# Designing a minibinder for an AlpA family regulator

The target is an AlpA family transcriptional regulator from Nitrosomonas.

Target sequence: MKFTQVLLRLNDVLSLRGLRKSQHYEDIQNGLFTHPVKIGSRASAWPEHEVAAINAARIAGMTDDEIRELVMKLEAARKVATLDDCHDCHCLRQFLPTSQMKPVQVVKEV

Starting binder sequence: QYEEFRNLSPSALIALLIIALVYYEKGDKEEVEELIRAARRFAKENPGSRYGRMAQYLANRAAAKYRRAKKQGGGKLLKKIAKLLLKQQQ

Predicted complex (target, then binder):
Amino acid sequence: MKFTQVLLRLNDVLSLRGLRKSQHYEDIQNGLFTHPVKIGSRASAWPEHEVAAINAARIAGMTDDEIRELVMKLEAARKVATLDDCHDCHCLRQFLPTSQMKPVQVVKEV
Amino acid sequence: QYEEFRNLSPSALIALLIIALVYYEKGDKEEVEELIRAARRFAKENPGSRYGRMAQYLANRAAAKYRRAKKQGGGKLLKKIAKLLLKQQQ
């Protein structure tokens, strides 16, 4: 069972993007980067695959509109229940995302 | 051929699949088909993992969208992106 996604903290994301903090958050406001995942009361992180995807898309020359669509799909992929919506894709019902994925079992010992 | 797709980390494979969902109208038919095969192979090899289930779901979504694409040949955009993602893995 996989329980851990690699999450990148702000400084790692800024370094990978080559951006200052203000530009990074401006991109979020403009729909050009995904919103952070909170990992504490004041800590933010981003899944590694989202950072990699957006960075690669920029290098490949995707337009801002294409990147906005990519961002929407990346955020939708975070929400398995949203991807489970049968109203949009009834033909995919047999391949339901595992929205019933159980919470990570607490291992009482290491 | 398309070894780049097979050598991607699980997170990079997911990233490329999502990019393909955006780019399916501009994508090369052969590239999309090979990416779908790589994703389905990964899912089959990792049936209990979240990345395996995501890969299966995204591959099925890409297959559906690809059938509606114009099927024009193009540059090897997805292969180029896969190479970039491999470098980021270091």

All structures and effects on binding described here are computed predictions, not laboratory measurements.

## A15I

After A15I, the binder is predicted to bind far more loosely. In the starting design, Ala15 on the binder's second helix rests against target His49 and Ala53. With isoleucine there, no reliable bound arrangement emerges. Alanine lets helices approach closely, so a larger, branched side chain probably wedges them apart. The starting design stays.

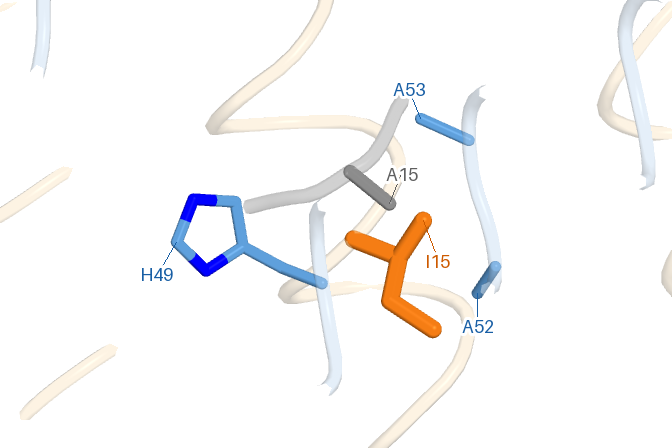
A15I beside target His49, Ala52 and Ala53, with the old side chain gray, the new one orange and target residues blue. Throughout, dashed lines are the polar contacts of just the one model drawn; the text follows the consensus of the predictions, so the two can differ.

## A15R, Y23F, N60L and L85V

As modelled, A15R, Y23F, N60L and L85V together are a large loss for binding, and they are dropped. The binder has no dependable placement. Arginine brings length and charge to the snug position 15, while valine shortens binder Leu85, which lay against target Ala52 and Ala56. Binder Tyr23, beside target Met62 and Glu66, loses its hydroxyl, and binder Asn60 only grazed target Phe95. Crowding at 15 is plausible, but the effects cannot be separated.

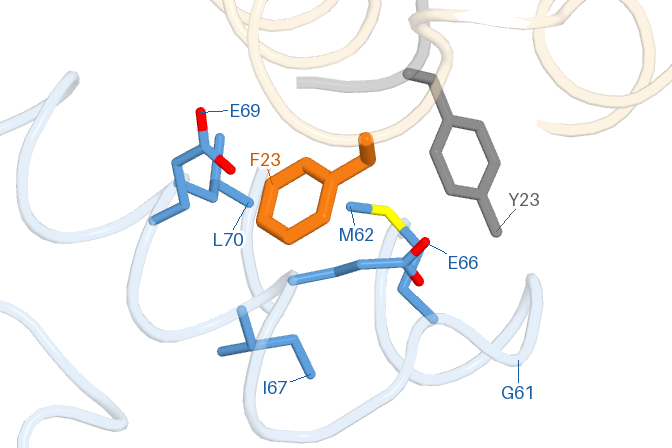
Y23F, overlaid on the earlier design's pose, near target Met62, Glu66 and Leu70.

## A15F, V22Q, Y23F and R53N

The predicted verdict on A15F, V22Q, Y23F and R53N is sharply reduced binding, so the starting design remains. The complex is again unresolved. Besides putting a ring at 15, this variant places a polar amide at binder Val22, which nestled among target Met62, Glu66, Glu69, Leu70 and Lys73. Either could spoil close packing. Any part played by Phe23, or by shortening binder Arg53 beside target Met101, is unknown.

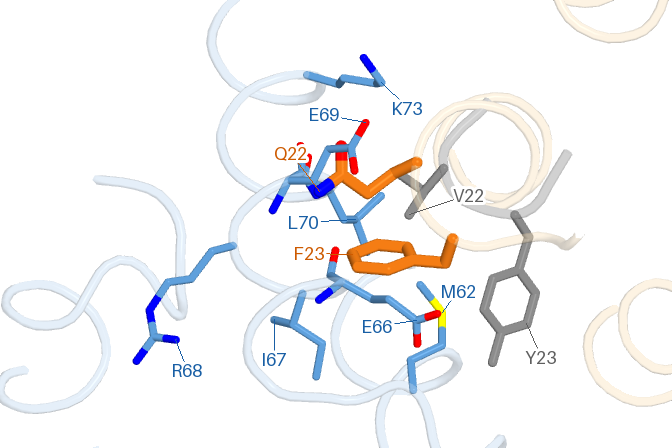
Y23F and V22Q, superimposed on the earlier pose, with target Met62, Glu66, Glu69, Leu70 and Lys73.

## A15H, V22T, R53H and Y57F

After A15H, V22T, R53H and Y57F, the binder is expected to hold much more weakly, and none is kept. No trustworthy pose results. Threonine keeps valine's shape at binder position 22 but trades a methyl for a hydroxyl, and binder Tyr57 had no stable contact to lose. Histidine at 53 has an unknown effect, while histidine at 15 repeats the enlargement common to the variants so far.

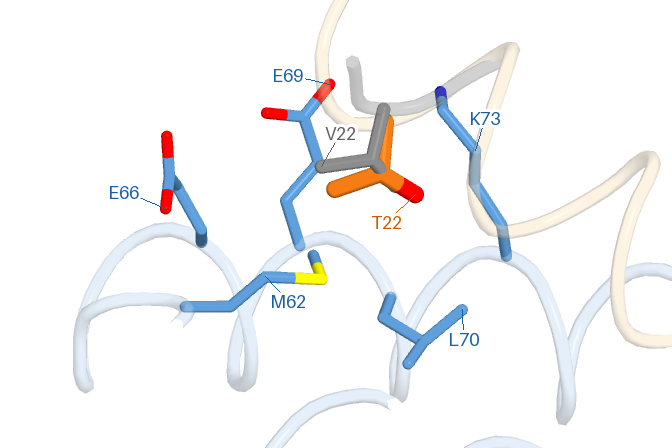
V22T, placed on the earlier pose, among target Met62, Glu66, Glu69, Leu70 and Lys73.

## A15T and I19F

By the prediction, A15T with I19F is a major loss for binding, and the pair is set aside. The model cannot dock this variant convincingly. Binder Ala15 and Ile19 lie one helical turn apart and share target Ala53, with Ile19 also reaching target Leu70. Enlarging both probably overfills this face of the helix, although neither is isolated here.

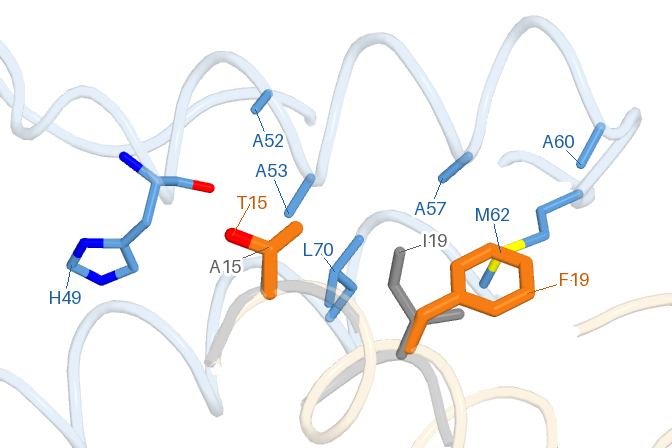
I19F and A15T, overlaid on the earlier pose, near target His49, Ala53 and Leu70.

## S11N, I19M, N60D and Q88D

The computed verdict on S11N, I19M, N60D and Q88D is greatly reduced binding, leaving the starting design in place. The pose is uncertain even with Ala15 intact. Binder Ser11, against target His49, grows larger, and Ile19 becomes longer and more flexible. Binder Gln88, which skimmed target Ala52, Asn55 and Ala56, takes on a charge, as does Asn60. A carboxylate may suit that alanine-rich patch poorly, but no single cause can be assigned.

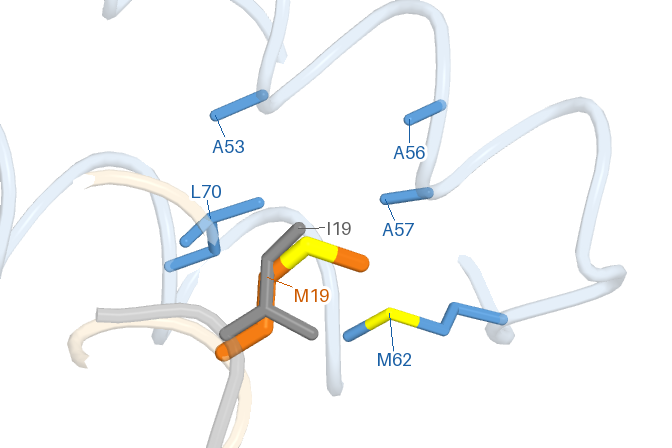
I19M, set onto the earlier pose, with target Ala53, Met62 and Leu70.

## V22Y and R50V

After V22Y and R50V, the binder is predicted to bind more loosely, and both are discarded. No clear bound arrangement is found. Binder Arg50 had no lasting target contact, whereas Val22 was closely surrounded. A tyrosine ring may be too large for that space, though valine at 50, a modest helix former, could also contribute.

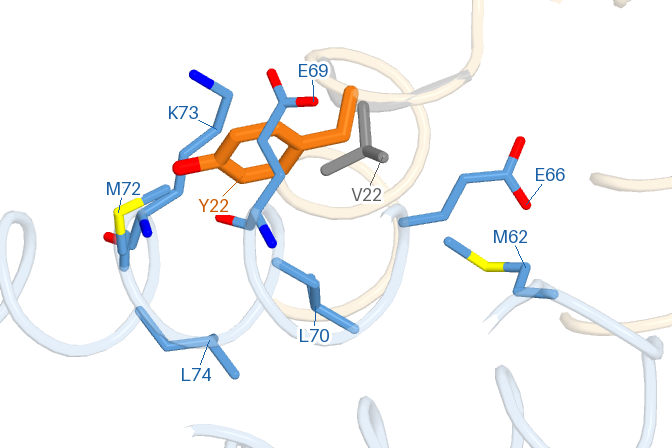
V22Y, overlaid on the earlier pose, among target Met62, Glu66, Glu69, Leu70 and Lys73.

## R50S

As the model sees it, R50S is a large gain for binding, and this variant becomes the best design so far. Where arginine on the binder's fourth helix found no steady partner, serine fits against target Ala81. Removing a long, charged side chain probably lets this helix settle nearer the target. A position without contacts can therefore still matter.

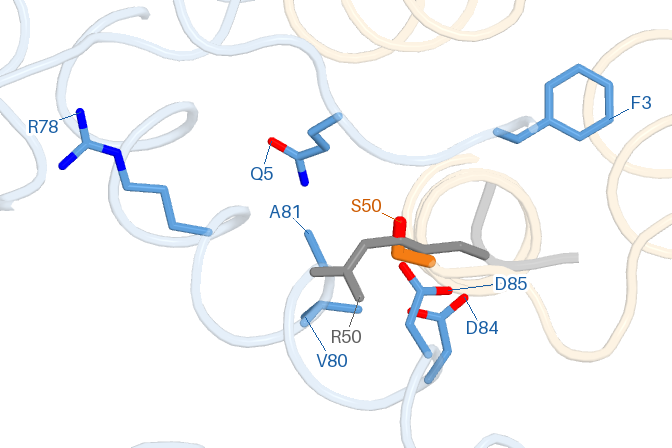
R50S near target Val80 and Ala81.

## Y23H and Y57E

The predicted verdict on Y23H and Y57E is much weaker binding than in the best design so far, which stays. Binder residue 23 still meets target Met62 and Glu66, and binder residue 57 still meets target Val80, so the contacts do not explain the drop. One possibility is that charged glutamate makes a poor replacement for an aromatic ring against valine.

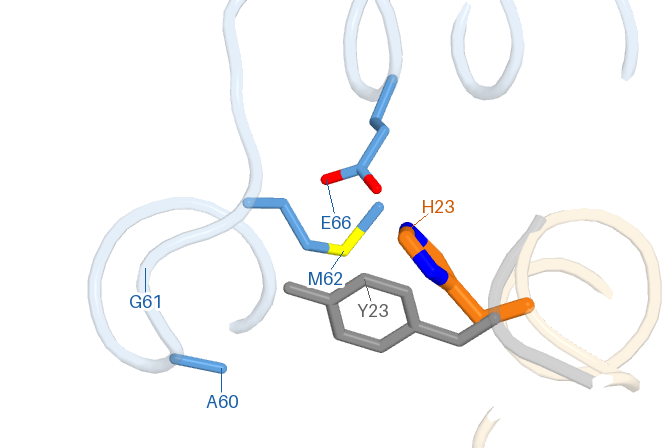
Y23H beside target Met62 and Glu66.

## L21W

After L21W, the modelled binder holds more loosely, so leucine stays. Either side chain lies against target Lys73. With tryptophan, binder Met54 gains target His49, but binder Ile19 loses target Ala53 and Leu70, and binder Val22 loses target Glu66. In this background, the bulky ring seems to shift the second helix without finding a new partner of its own.

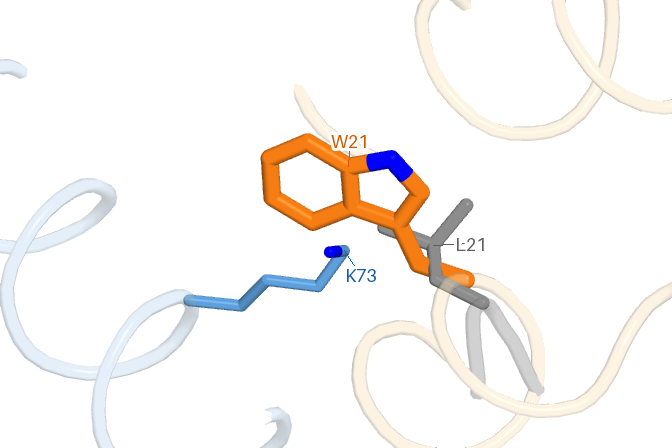
L21W next to target Lys73.

## L84I

In the prediction, L84I is a gain for binding, and it joins R50S in the best design so far. Leucine on the binder's fifth helix touched only target Ile59, while isoleucine also reaches target Ala56 and Ala60. Branching nearer the backbone apparently suits this shallow hydrophobic surface. The gain comes even though binder Ile18 leaves target Leu70 and binder Val22 leaves target Met62 and Glu66.

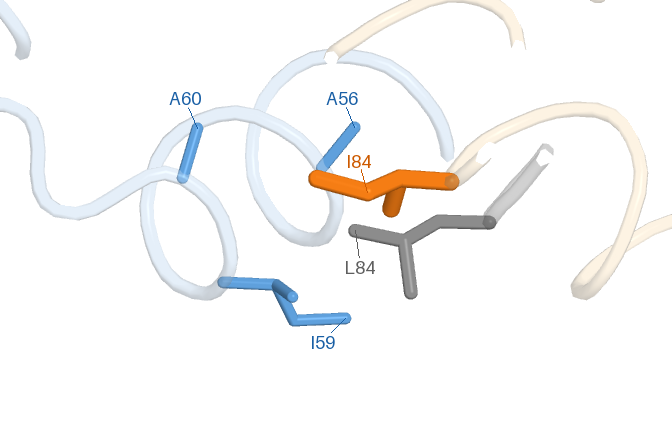
L84I against target Ala56, Ile59 and Ala60.

## L21W in the Ile84 background

The computed verdict on L21W this time is essentially unchanged binding, and it is not adopted. Tryptophan again lies against target Lys73. Binder Val22 loses that lysine, but binder Lys65 also moves away from it, perhaps easing repulsion. The same substitution can thus fare differently in different backgrounds, though extra bulk here helps in neither.

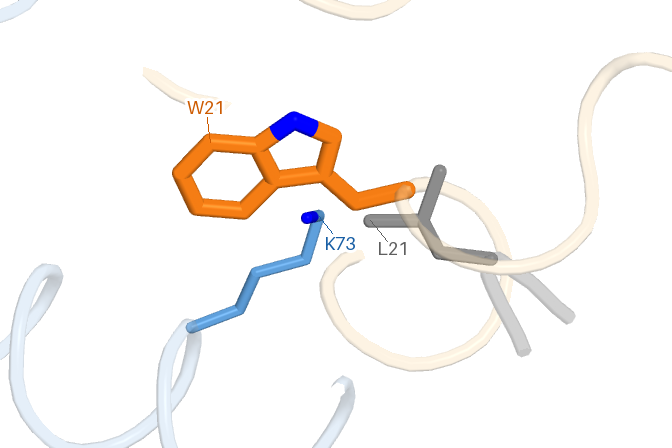
L21W in the Ile84 design, beside target Lys73.

## Q1S, I18T, L77F and Q88M

After Q1S, I18T, L77F and Q88M, the binder is expected to bind tighter, and all four are carried forward. Binder Thr18 keeps target Lys73 and Leu74 and regains Leu70. Binder Met88 settles onto target Ala52, Asn55 and Ala56, which glutamine only brushed. Binder Phe77 just reaches target Met62, and Ser1 stays out of contact.

Elsewhere, binder Ala15, Tyr57 and Lys80 gain target Ala52, Ala77 and Ala60, respectively, while binder Asn46 loses target Phe3. The fit appears broadly closer, but the credit belongs to the set.

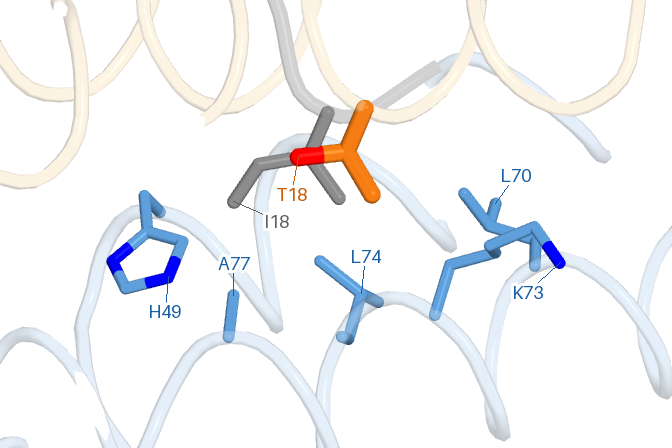
I18T with target Leu70, Lys73 and Leu74.

## I84F

As computed, I84F is a loss for binding, so isoleucine is retained. Phenylalanine keeps target Ala56 and Ile59 but misses Ala60. Binder Tyr57, Lys80 and Leu85 lose target Ala77, Ala60 and Ala52, respectively, although binder Asn46 recovers target Phe3. The ring probably props the fifth helix away. Taken with L84I, this suggests that shape matters more here than hydrophobic bulk.

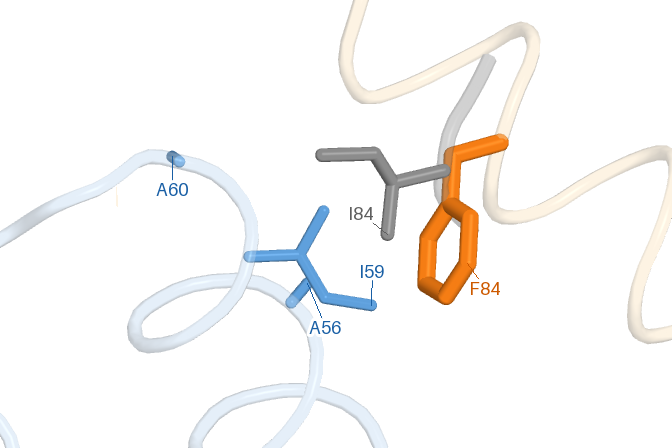
I84F near target Ala56, Ile59 and Ala60.

## Y66L and M88Q

The predicted verdict on Y66L and M88Q is little change in binding, and the best design so far stands. Binder position 66 has no steady target contact either way, and the restored Gln88 gives up methionine's packing. Among other shifts, binder Ser11 moves its hydrogen bond from target Glu48 to the backbone of target His49. Met88 thus looks dispensable, unless Leu66 or these shifts compensate.

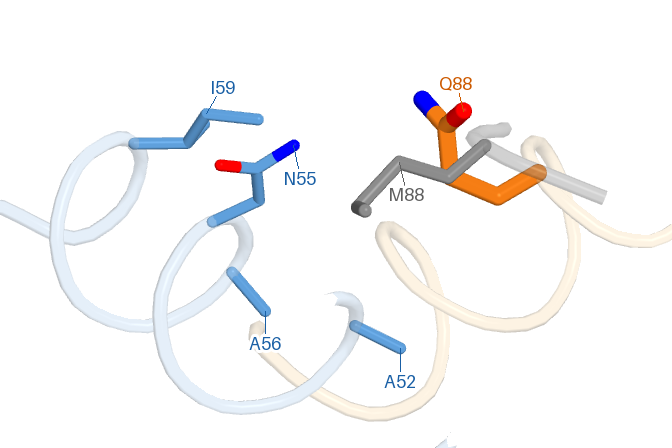
M88Q near target Ala52, Asn55 and Ala56.

## S1Q, Y23F, Q56R and R68K

After S1Q, Y23F, Q56R and R68K, predicted binding is looser, and the set is rejected. Of these binder positions, only 23 steadily touches the target. Phenylalanine keeps target Met62 and Glu66 and adds Leu70, but cannot make tyrosine's hydrogen bond to Glu66. Binder Met54 and Tyr57 also lose target Ala81 and Ala77, respectively. Keeping a bulky ring without its polar bond may be costly, though the other substitutions could contribute indirectly.

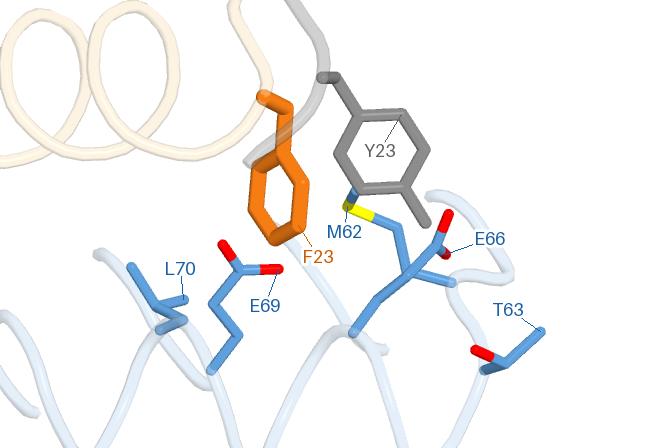
Y23F beside target Met62, Glu66 and Leu70.

## Y51F

In the model, Y51F makes little difference to binding, and tyrosine stays. Both rings at binder position 51 lie on target Thr4 and Gln5, and phenylalanine adds target Phe3. Against that, binder Ala15 loses target Ala52, and binder Ser11 again swaps hydrogen bond partners. The hydroxyl at 51 appears unimportant.

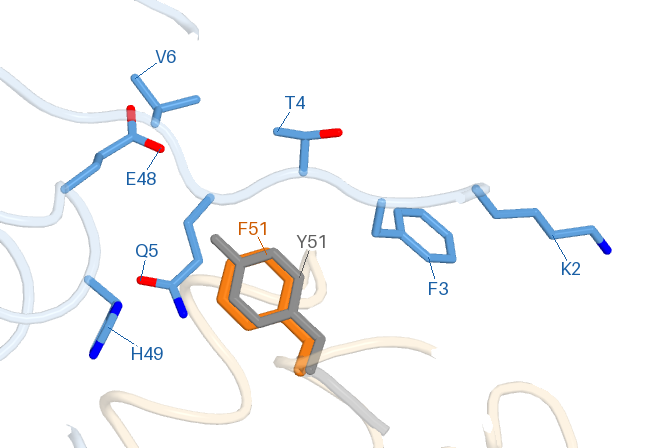
Y51F with target Phe3, Thr4 and Gln5.

## R61Q

The computed verdict on R61Q is roughly unchanged binding, so it is not kept. Binder Arg61 sits near the like charge of target Lys73, and neutral glutamine removes that pairing without forming a stable contact. Binder Asn46 gains target Phe3 while binder Lys80 loses target Ala60. The repulsion was probably mild, since flexible charged side chains can bend apart.

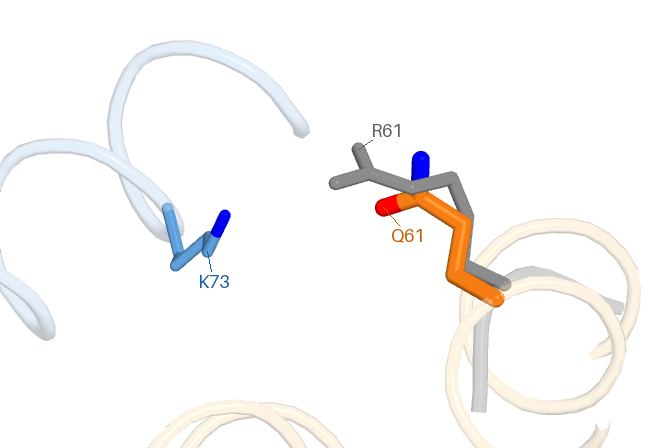
R61Q near target Lys73.

## Y23A and R68K

After Y23A and R68K, the binder is predicted to bind tighter, and both are carried forward. Binder Ala23 only grazes target Met62 and gives up the hydrogen bond to target Glu66, while binder residue 68 remains out of contact. Binder Ser11 trades packing on target His49 for a hydrogen bond to its backbone.

The bond from Tyr23 is evidently not essential. Removing the ring may let the helix settle, an option that histidine and phenylalanine did not offer. R68K also appeared in a weaker-scoring variant, which points toward Y23A without isolating it.

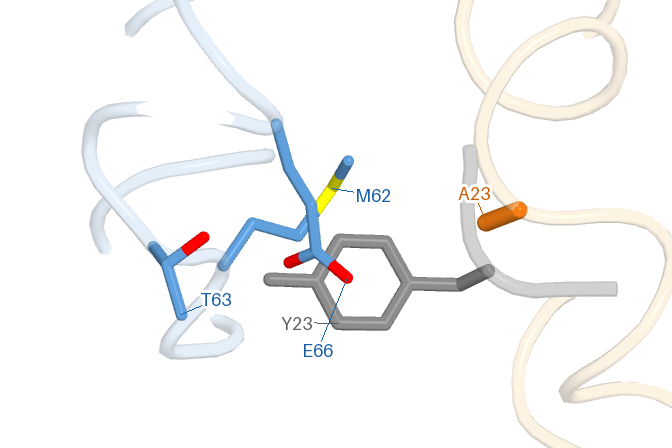
Y23A near target Met62 and Glu66.

## The resulting design

The best design overall carries Q1S, I18T, Y23A, R50S, R68K, L77F, L84I and Q88M. It is predicted to bind far better than the starting design, with a confidently modelled interface.

Final binder sequence: SYEEFRNLSPSALIALLTIALVAYEKGDKEEVEELIRAARRFAKENPGSSYGRMAQYLANRAAAKYRKAKKQGGGKFLKKIAKILLKMQQ

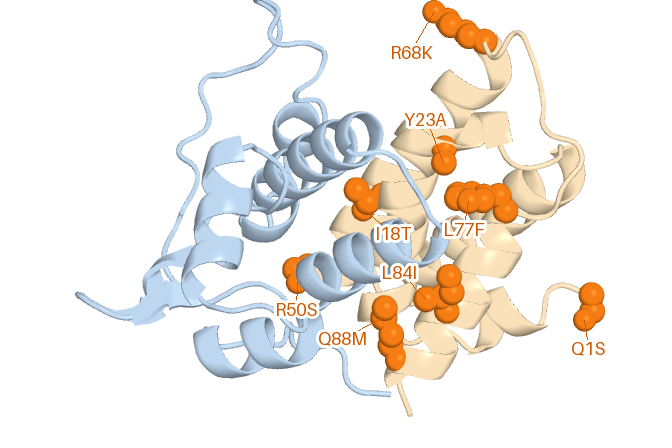
The whole final complex, with the target pale blue, the binder pale orange and side chains that differ from the start as orange spheres.

## What this target wants from a binder

The predictions favor compact side chains along the binder's second helix. Binder Ala15 faces target Ala52 and Ala53, and every variant that enlarges it fares far worse. Binder Thr18, Ile19 and Val22 cover the area around target Leu70, and Ile19 and Val22 seem best left alone, although they are only changed in combinations. Alanine serves at 23. Polar contacts flank this stretch, with binder Ser11 hydrogen bonding to target Glu48 and the His49 backbone, and binder Lys26 forming a salt bridge with target Glu66.

On the fourth helix, the predictions favor a small serine at binder position 50 against target Ala81, the largest single gain. Either tyrosine or phenylalanine works at binder position 51, along the target's N-terminal segment, and binder Met54 and Tyr57 add nonpolar packing. On the fifth helix, isoleucine at binder position 84 suits target Ala56, Ile59 and Ala60 best among the residues tried, with binder Phe77, Leu85 and Met88 nearby.

The predictions argue against bulk at binder positions 15 and 84, arginine at 50 and, less certainly, charge at 57. They offer no reward for tryptophan at 21 or for neutralizing Arg61. Overall, they favor side chains that let the binder's helices lie close to the target's alanine-rich surface.